Our target was the UPF0251 protein A2X35_07580, from unclassified Elusimicrobiota: MTRPLKCRKITAEPRAYYFKPRAVPMCELEEVSLRLDEFQALKLSEVDGKEQAEAAAAMKISRQTFGNILASARRKIADAVVNGKALKIDCRLAGTKKA

We began with this antibody Fv, its heavy chain (HC) and light chain (LC) each numbered sequentially: VH: EVQLVQSGAEVKKPGESLKISCKGSGYNFEIAFMGWVRQMPGKGLEWMGDIVPLLDKTYYSEKFKVQVTISADKSISTAYLQWSSLKASDTAMYYCARGDVSSPRGLDYWGQGTLVTVSS VL: DIVMTQTPLSLSVTPGQPASISCRSSQSVVDSKGYTYFHWYLQKPGQSPQLLIYEASKRFEGVPDRFSGSGSGTDFTLKISRVEAEDVGVYYCMQDLQVPFTFGQGTKVEIK

In silico complex, binder last:
């Protein structure tokens, strides 16, 4: 038998912030998961243009912690773009998986 | 220090609207979810729904989905539970409770509760 | 919906004696990565619920070590090694694996 494994597409509720390369089945994609603090750090720094000290204060964390979160977020975005992976923003939905 | 402070007790008549509040402090309000839990007199706990303020994304128990509206105002770190038309059966204690996305531990911190009494 | 069933619903304990509360879920509350979406809460008389045990077995901050949780999949147990007067109240199990999040019916613990 030479048929490839069939992907089972399940419509998951937390799809609002999911990005993937077009025409690639979900079961064939590696996935990078962006935490909400990583997403917030990207928004504050890269989209809103805030200085590190101001952004860290808004997140109620140290500048060093902010820098670490932002660096992690940047690596994950780069990994997804460069390596053709799906990017998921983790929005605090419990899994919908079955046993 | 994580604190959730709810608005005060309410005495209302059937058909009236109501909006109760929960102010969160001591944590990053935008990336934690804020949930609402109902406790009817002498009864157990019922999860009603929650919101992730950064995303303005709400999740409802189907039982409550058309009964209430959950919202948040990020600028003042406050979540709301709102009825457009109260019923006597809405008489209950209402708790806000939050969950941490980065360290998920269920509903780890709770407000003091808001008693809502609806009677003619 | 995942139904959480607690037993017993009421428990009367002599101070200093152990207590045990069971909770069964109608389906597994463990995800594919092994995270257990199961927690225990205590509501003391006149107070808000408070987190006691998270992820089935981990004690929350400030919770005495006489409280312990165990179990897996669908069957979970909370144990109090020596019940004290301050432990009276209603104990709830809760799952947050899937919406709607659900609580057990509660177990009222009283001192004899």
């Amino acid at each position: 038998m030479t048929r490839p494994l069939k992907c089972r597409k399940i419509t998951a509720e937390p799809r609002a912030y999911y990005f993937k390369p077009r025409a690639v089945p979900m079961c064939e994609l590696e996935e990078v998961s962006l935490r909400l603090d990583e997403f917030q750090a990207l928004k504050l720094s890269e989209v809103d243009g805030k200085e590190q000290a101001e952004a860290a204060a808004a997140m109620k964390i140290s500048r060093q912690t902010f820098g670490n979160i932002l660096a992690s977020a940047r690596r994950k975005i780069a990994d997804a773009v460069v390596n053709g992976k799906a990017l998921k923003i983790d929005c605090r939905l419990a899994g919908t998986k079955k046993a | 220090e994580v604190q959730l402070v709810q608005s005060g007790a309410e005495v209302k008549k059937p058909g009236e609207s109501l909006k109760i509040s929960c102010k969160g402090s001591g944590y990053n309000f935008e990336i934690a979810f804020m949930g609402w839990v109902r406790q009817m007199p002498g009864k157990g706990l019922e999860w009603m729904g929650d919101i992730v303020p950064l995303l303005d994304k709400t999740y409802y128990s189907e039982k409550f989905k058309v009964q209430v509206t959950i919202s948040a105002d990020k600028s003042i770190s406050t979540a709301y539970l709102q009825w457009s038309s109260l019923k006597a059966s809405d008489t209950a204690m209402y708790y806000c409770a939050r969950g941490d996305v980065s360290s998920p531990r269920g509903l780890d911190y709770w407000g003091q509760g808001t008693l809502v009494t609806v009677s003619s | 919906d995942i139904v959480m069933t607690q037993t017993p619903l009421s428990l009367s304990v002599t101070p200093g004696q152990p207590a045990s509360i069971s909770c069964r879920s109608s389906q597994s509350v463990v995800d594919s990565k092994g995270y257990t979406y199961f927690h225990w809460y205590l509501q003391k008389p006149g107070q808000s619920p408070q987190l006691l045990i998270y992820e089935a077995s981990k004690r929350f901050e400030g919770v005495p070590d006489r409280f312990s949780g165990s179990g897996s999949g669908t069957d979970f147990t909370l144990k109090i090694s020596r019940v004290e007067a301050e432990d009276v109240g209603v104990y709830y199990c809760m799952q947050d694996l899937q919406v709607p999040f659900t609580f057990g019916q509660g177990t009222k613990v009283e001192i004899k």

Every structure and effect on binding here was computed, so take them as plausible guesses rather than measurements.

The first design combined HC L55Y and HC Y59F in CDR-H2 with LC Y37K in CDR-L1. HC Leu55 had nestled against the target's Tyr17, Leu36, Phe39 and Cys91, HC Tyr59 had no regular partner, and LC Tyr37 had grazed target Ala94. This variant was predicted to perform worse than the start, which remained our baseline. It could not be placed reliably on the target. Perhaps tyrosine was too bulky for the leucine's hydrophobic patch, but any of the three substitutions could have been responsible.

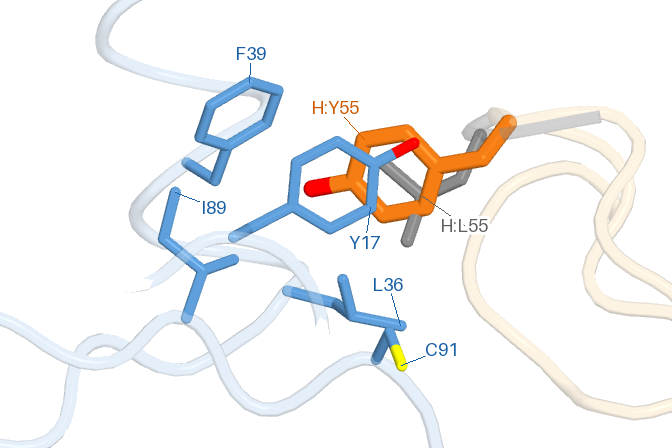
HC L55Y is shown with the old side chain gray, the new one orange, and target Tyr17, Leu36, Phe39, Ile89 and Cys91 blue. Here and below, any dashes link polar atoms that lie close in one sampled model; the text counts only contacts that most of the models share.

Next, LC V30A trimmed a CDR-L1 valine that had no lasting contact with the target. Swapping it in left an about equally good binder in the prediction, and we kept the baseline. The antibody shifted, but alanine found no partner either, suggesting that this side chain mattered little.

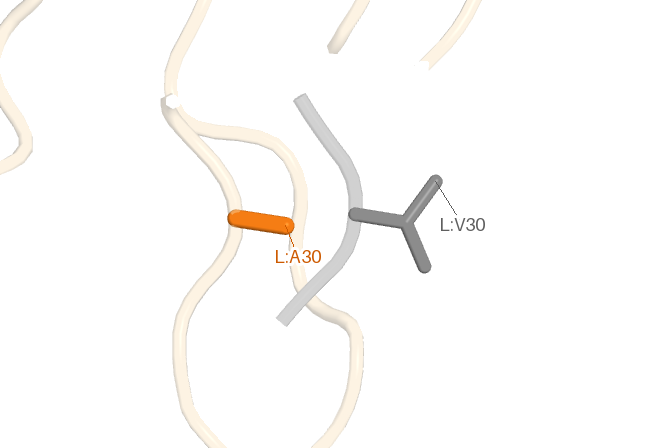
LC V30A is shown with no target residue near enough to draw.

In CDR-H1, HC Y27E put an acid in place of an aromatic ring that had brushed target Lys60. With this substitution, binding was expected to weaken sharply. No convincing arrangement of the complex emerged, despite the lysine's complementary charge. The ring may have been supporting the shape of its own loop.

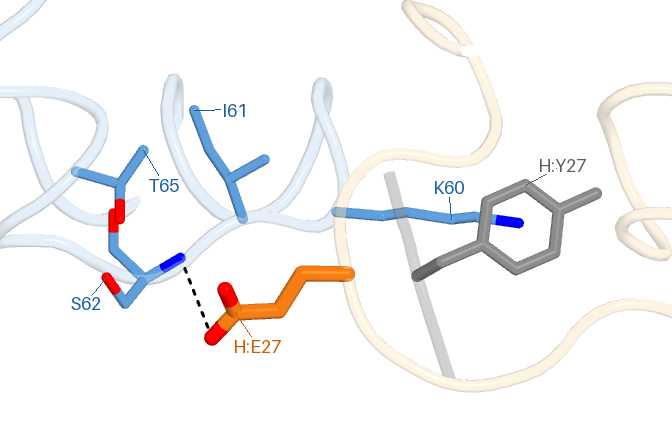
HC Y27E appears beside target Lys60, Ile61, Ser62 and Thr65.

Along the same loop, HC I31Q replaced an isoleucine that had rested against Leu36, Asp37 and Gln40 on a target helix. The variant performed far worse than the baseline in the modelling, and its position on the target became uncertain. A flexible, polar amide was probably a poor replacement for compact hydrocarbon against that leucine.

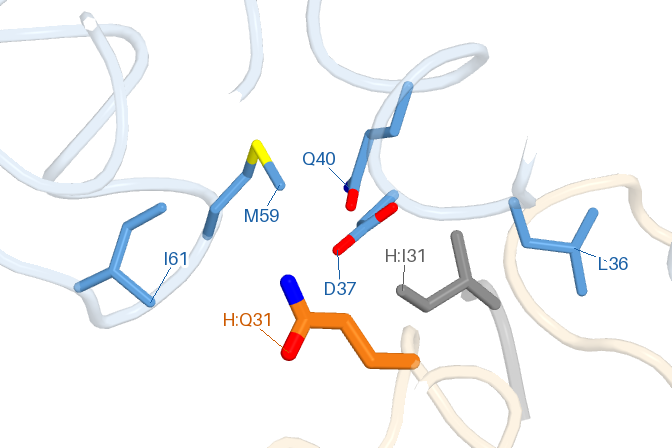
HC I31Q is drawn with target Leu36, Asp37, Gln40, Met59 and Ile61.

What about HC I31L, which offered those same helix residues an isomer of isoleucine? This swap left a much weaker predicted binder, again without a dependable placement. So hydrophobicity alone was apparently insufficient. Glutamine and leucine both lack isoleucine's branch next to the backbone, and that shape may have been what fitted the helix.

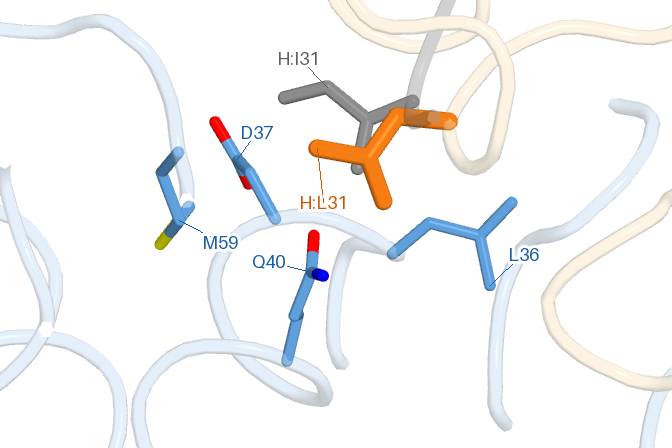
HC I31L is drawn with target Leu36, Asp37, Gln40 and Met59.

One position earlier, HC E30Y exchanged a glutamate, lightly in touch with target Gln40, for an aromatic residue. Once it was applied, computed binding fell steeply from the baseline, and no trustworthy complex formed. That faint contact did not explain so large an effect.

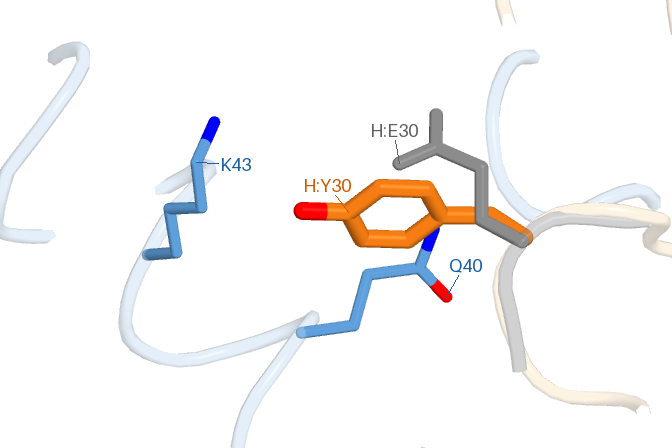
HC E30Y is laid onto the earlier design's pose, near target Gln40 and Lys43.

Another design brought together LC D31S in CDR-L1 with LC Q98G and LC F101N in CDR-L3. The aspartate had skimmed target Lys97, the glutamine had skimmed target Ala94, and the phenylalanine had leaned on target Arg92. The variant was predicted to perform on par with the baseline and was not carried forward.

The serine and glycine held no contacts, but the antibody moved, and LC Asn101 hydrogen-bonded to target Arg15. HC Phe33 picked up target Arg15 and Cys91, while target Arg92 lost HC Val101 and gained LC Tyr37. Gains and losses seemingly cancelled.

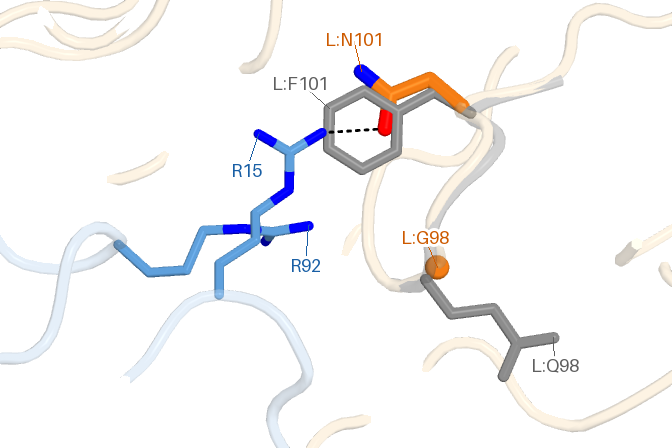
LC F101N and LC Q98G appear with target Arg15 and Arg92, the old binder laid onto the new pose.

With HC E30N, the glutamate at the edge of target Gln40 became a short, neutral amide. The exchange was expected to leave a far weaker binder, and its binding geometry was unresolved. Tyrosine and asparagine differ greatly in size, yet both removed a negative charge, so a longer-range attraction, possibly to target Lys43, may have mattered.

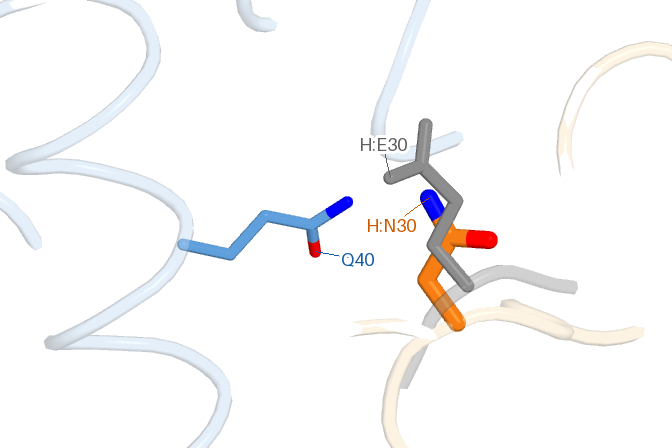
HC E30N is shown next to target Gln40.

Then came HC S102L in CDR-H3, together with LC L97D and LC V99D in CDR-L3. Of the old residues, only LC Leu97 had reached the target, faintly, at Ala94 and Gly95. With these substitutions, binding was predicted to strengthen, and all three entered the baseline.

In a shifted pose, HC Leu102 lay against target Arg35 and Asp37, LC Asp97 made a backbone hydrogen bond with target Arg92, and LC Asp99 formed a salt bridge with target Arg15. HC Lys57 met target Tyr17, and HC Val101 gained target Cys91 and a main-chain hydrogen bond with target Leu93, although HC Phe33 let go of target Arg92. Added packing and acids facing a basic surface plausibly helped, but this design could not separate their shares.

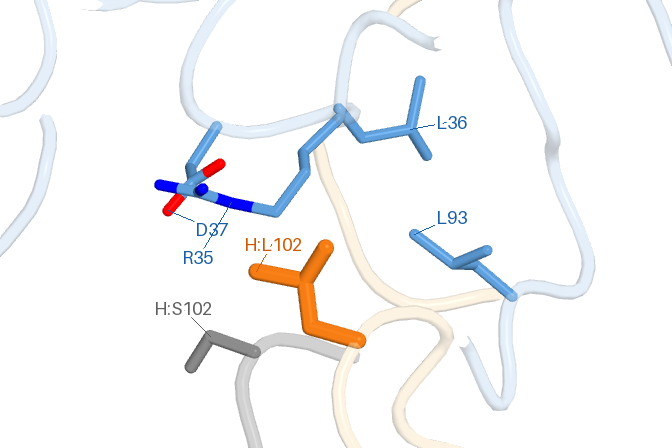
HC S102L appears among target Arg35, Leu36, Asp37 and Leu93.

On that background, HC N28D altered a CDR-H1 asparagine that had hydrogen-bonded to target Gln40 and pressed against target Met59. The variant was computed to perform far worse than the baseline, with no reliable fit to the target. Aspartate has nearly the same shape, so the likely trouble was the lost hydrogen-bond donor or the cost of burying a charge.

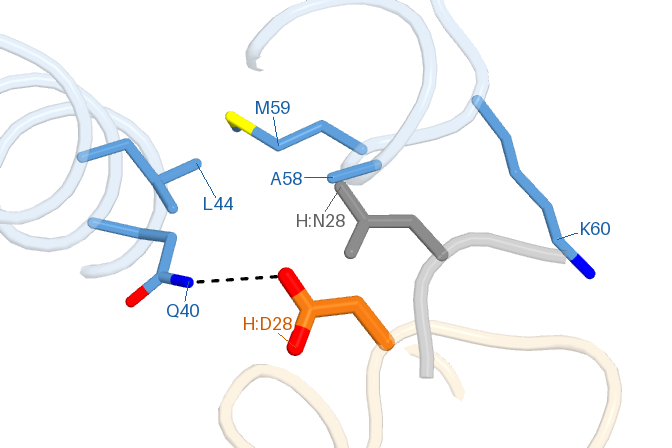
HC N28D is shown with target Gln40, Leu44, Ala58, Met59 and Lys60.

In CDR-H3, HC V101T turned a methyl into a hydroxyl. The valine had touched the target's Leu36, Cys91 and Arg92 and bonded backbone to backbone with its Leu93. Swapping in threonine gave a stronger predicted binder, which became the baseline. It kept all those contacts except Arg92. Its similar branched shape probably preserved the fit, and a hydroxyl may have suited the polar backbone nearby, though no new bond accounted for the gain.

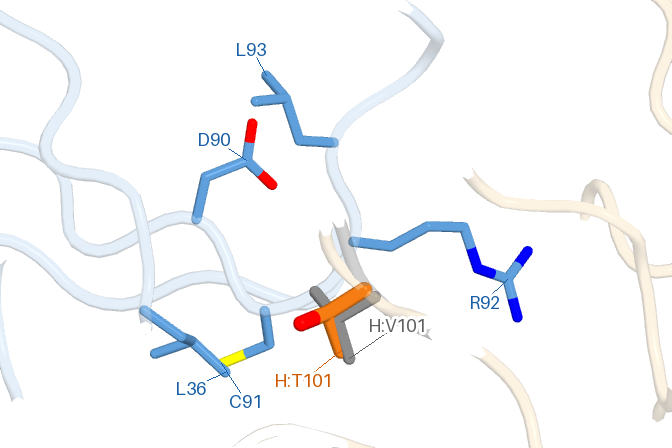
HC V101T is drawn with target Leu36, Asp90, Cys91, Arg92 and Leu93.

HC V52W placed tryptophan in CDR-H2, where valine had only just reached target Leu36 and Cys91. Under this substitution, modelled binding weakened greatly, and the antibody found no well-defined seat. There was presumably too little room for an indole ring, however light the valine's contacts had been.

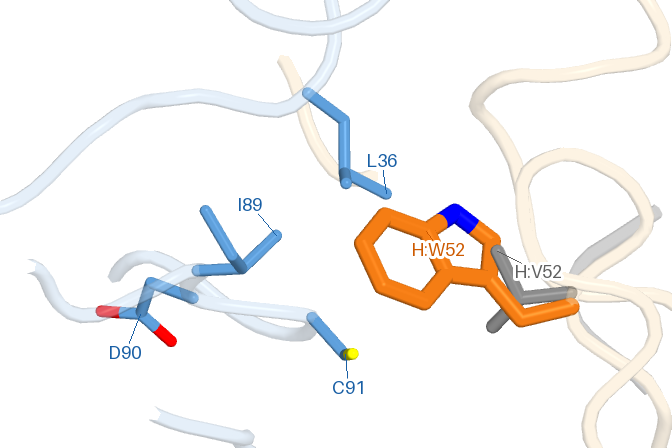
HC V52W is laid onto the earlier design's pose, beside target Leu36, Ile89, Asp90 and Cys91.

LC K33D reversed the charge of a CDR-L1 lysine that had glanced off target Lys97. The variant's predicted performance was about level with the baseline, so the lysine stayed. Aspartate made no persistent contact, and was perhaps too short to benefit from the opposite charge.

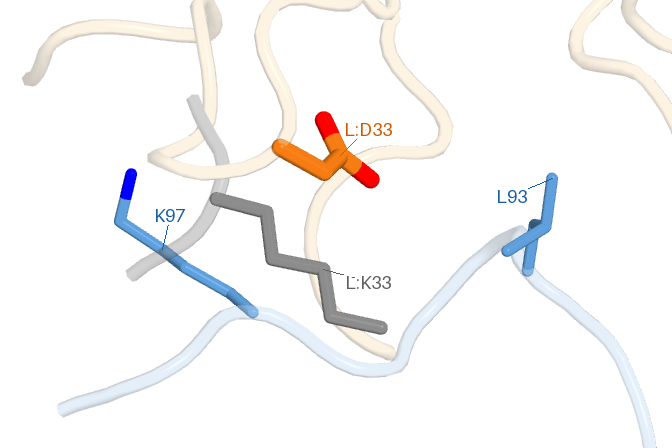
LC K33D appears near target Leu93 and Lys97.

HC D56Q neutralized and lengthened a CDR-H2 residue with no consistent target partner. The swap left a stronger binder in the prediction, and we took it as the baseline. Glutamine just brushed target Glu13. Elsewhere, LC Asp97 gained a main-chain hydrogen bond with target Gly95, while LC Gln98 settled against target Lys97 and bonded to the backbone of target Lys98. Removing an acid near a glutamate may have eased repulsion, though the link to those distant contacts was unclear.

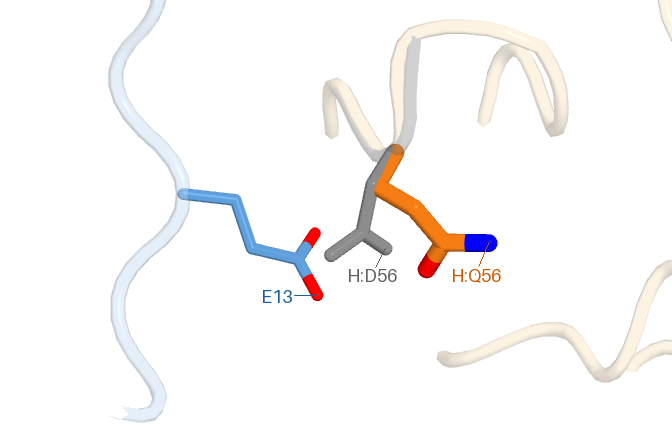
HC D56Q is shown with target Glu13, the old binder laid onto the new pose.

LC D99V restored the original valine in CDR-L3, where the aspartate by now had a salt bridge with target Arg92 and rested on target Gly95. With valine back, binding was expected to weaken, and the baseline stood. The pose moved, bringing LC Val99, LC Phe101 and HC Tyr59 against target Arg15, which also paired with HC Asp50. Meanwhile, HC Leu55 and HC Lys57 lost target Cys91, and HC Tyr59 lost target Arg92. This isolated one of the three earlier substitutions, and suggested that the acid helped anchor the target's basic loop.

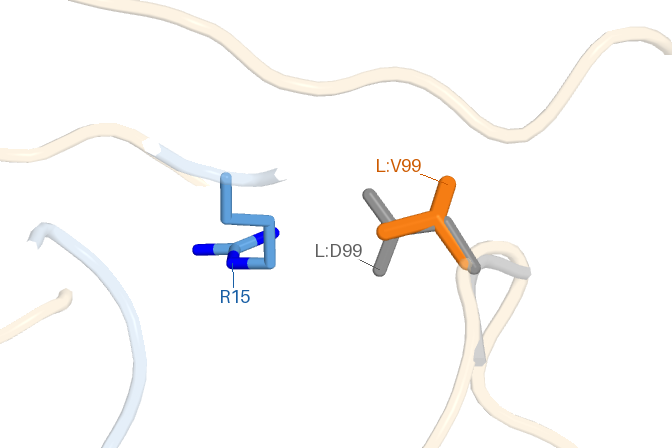
LC D99V is shown with target Arg15, the old binder laid onto the new pose.

The best design therefore carried HC D56Q, V101T and S102L with LC L97D and V99D. It was predicted to bind far better than the start, with moderate confidence in its interface: VH: EVQLVQSGAEVKKPGESLKISCKGSGYNFEIAFMGWVRQMPGKGLEWMGDIVPLLQKTYYSEKFKVQVTISADKSISTAYLQWSSLKASDTAMYYCARGDTLSPRGLDYWGQGTLVTVSS VL: DIVMTQTPLSLSVTPGQPASISCRSSQSVVDSKGYTYFHWYLQKPGQSPQLLIYEASKRFEGVPDRFSGSGSGTDFTLKISRVEAEDVGVYYCMQDDQDPFTFGQGTKVEIK

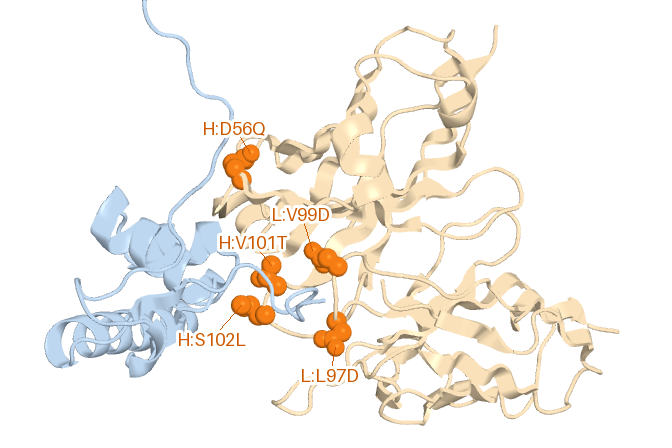
The whole final complex is shown with the target pale blue, the binder pale orange, and side chains that differ from the start as orange spheres.

So what did this target want? Around its helices, the predictions favored closely fitted heavy-chain residues: the neutral amide of HC Asn28 at target Gln40 and Met59, the branched HC Ile31 at target Leu36, and HC Leu54 and Leu55 against target Phe39. HC Leu102 added packing at target Arg35 and Asp37, though it was never tested alone.

Along the target's basic loop from Arg92 to Lys98, they favored acids and backbone hydrogen bonds. In the best design, HC Asp50 and LC Asp99 paired with target Arg92 amid aromatic side chains, LC Asp97 paired with target Lys97, and the small, branched HC Thr101 bonded to the backbone of target Leu93.

They argued against great bulk at HC Val52, removing the charge of HC Glu30 or LC Asp99, and trading the ring of HC Tyr27 for an acid. At HC Asn28 and Ile31, they favored keeping the existing side chains over even their closest chemical relatives.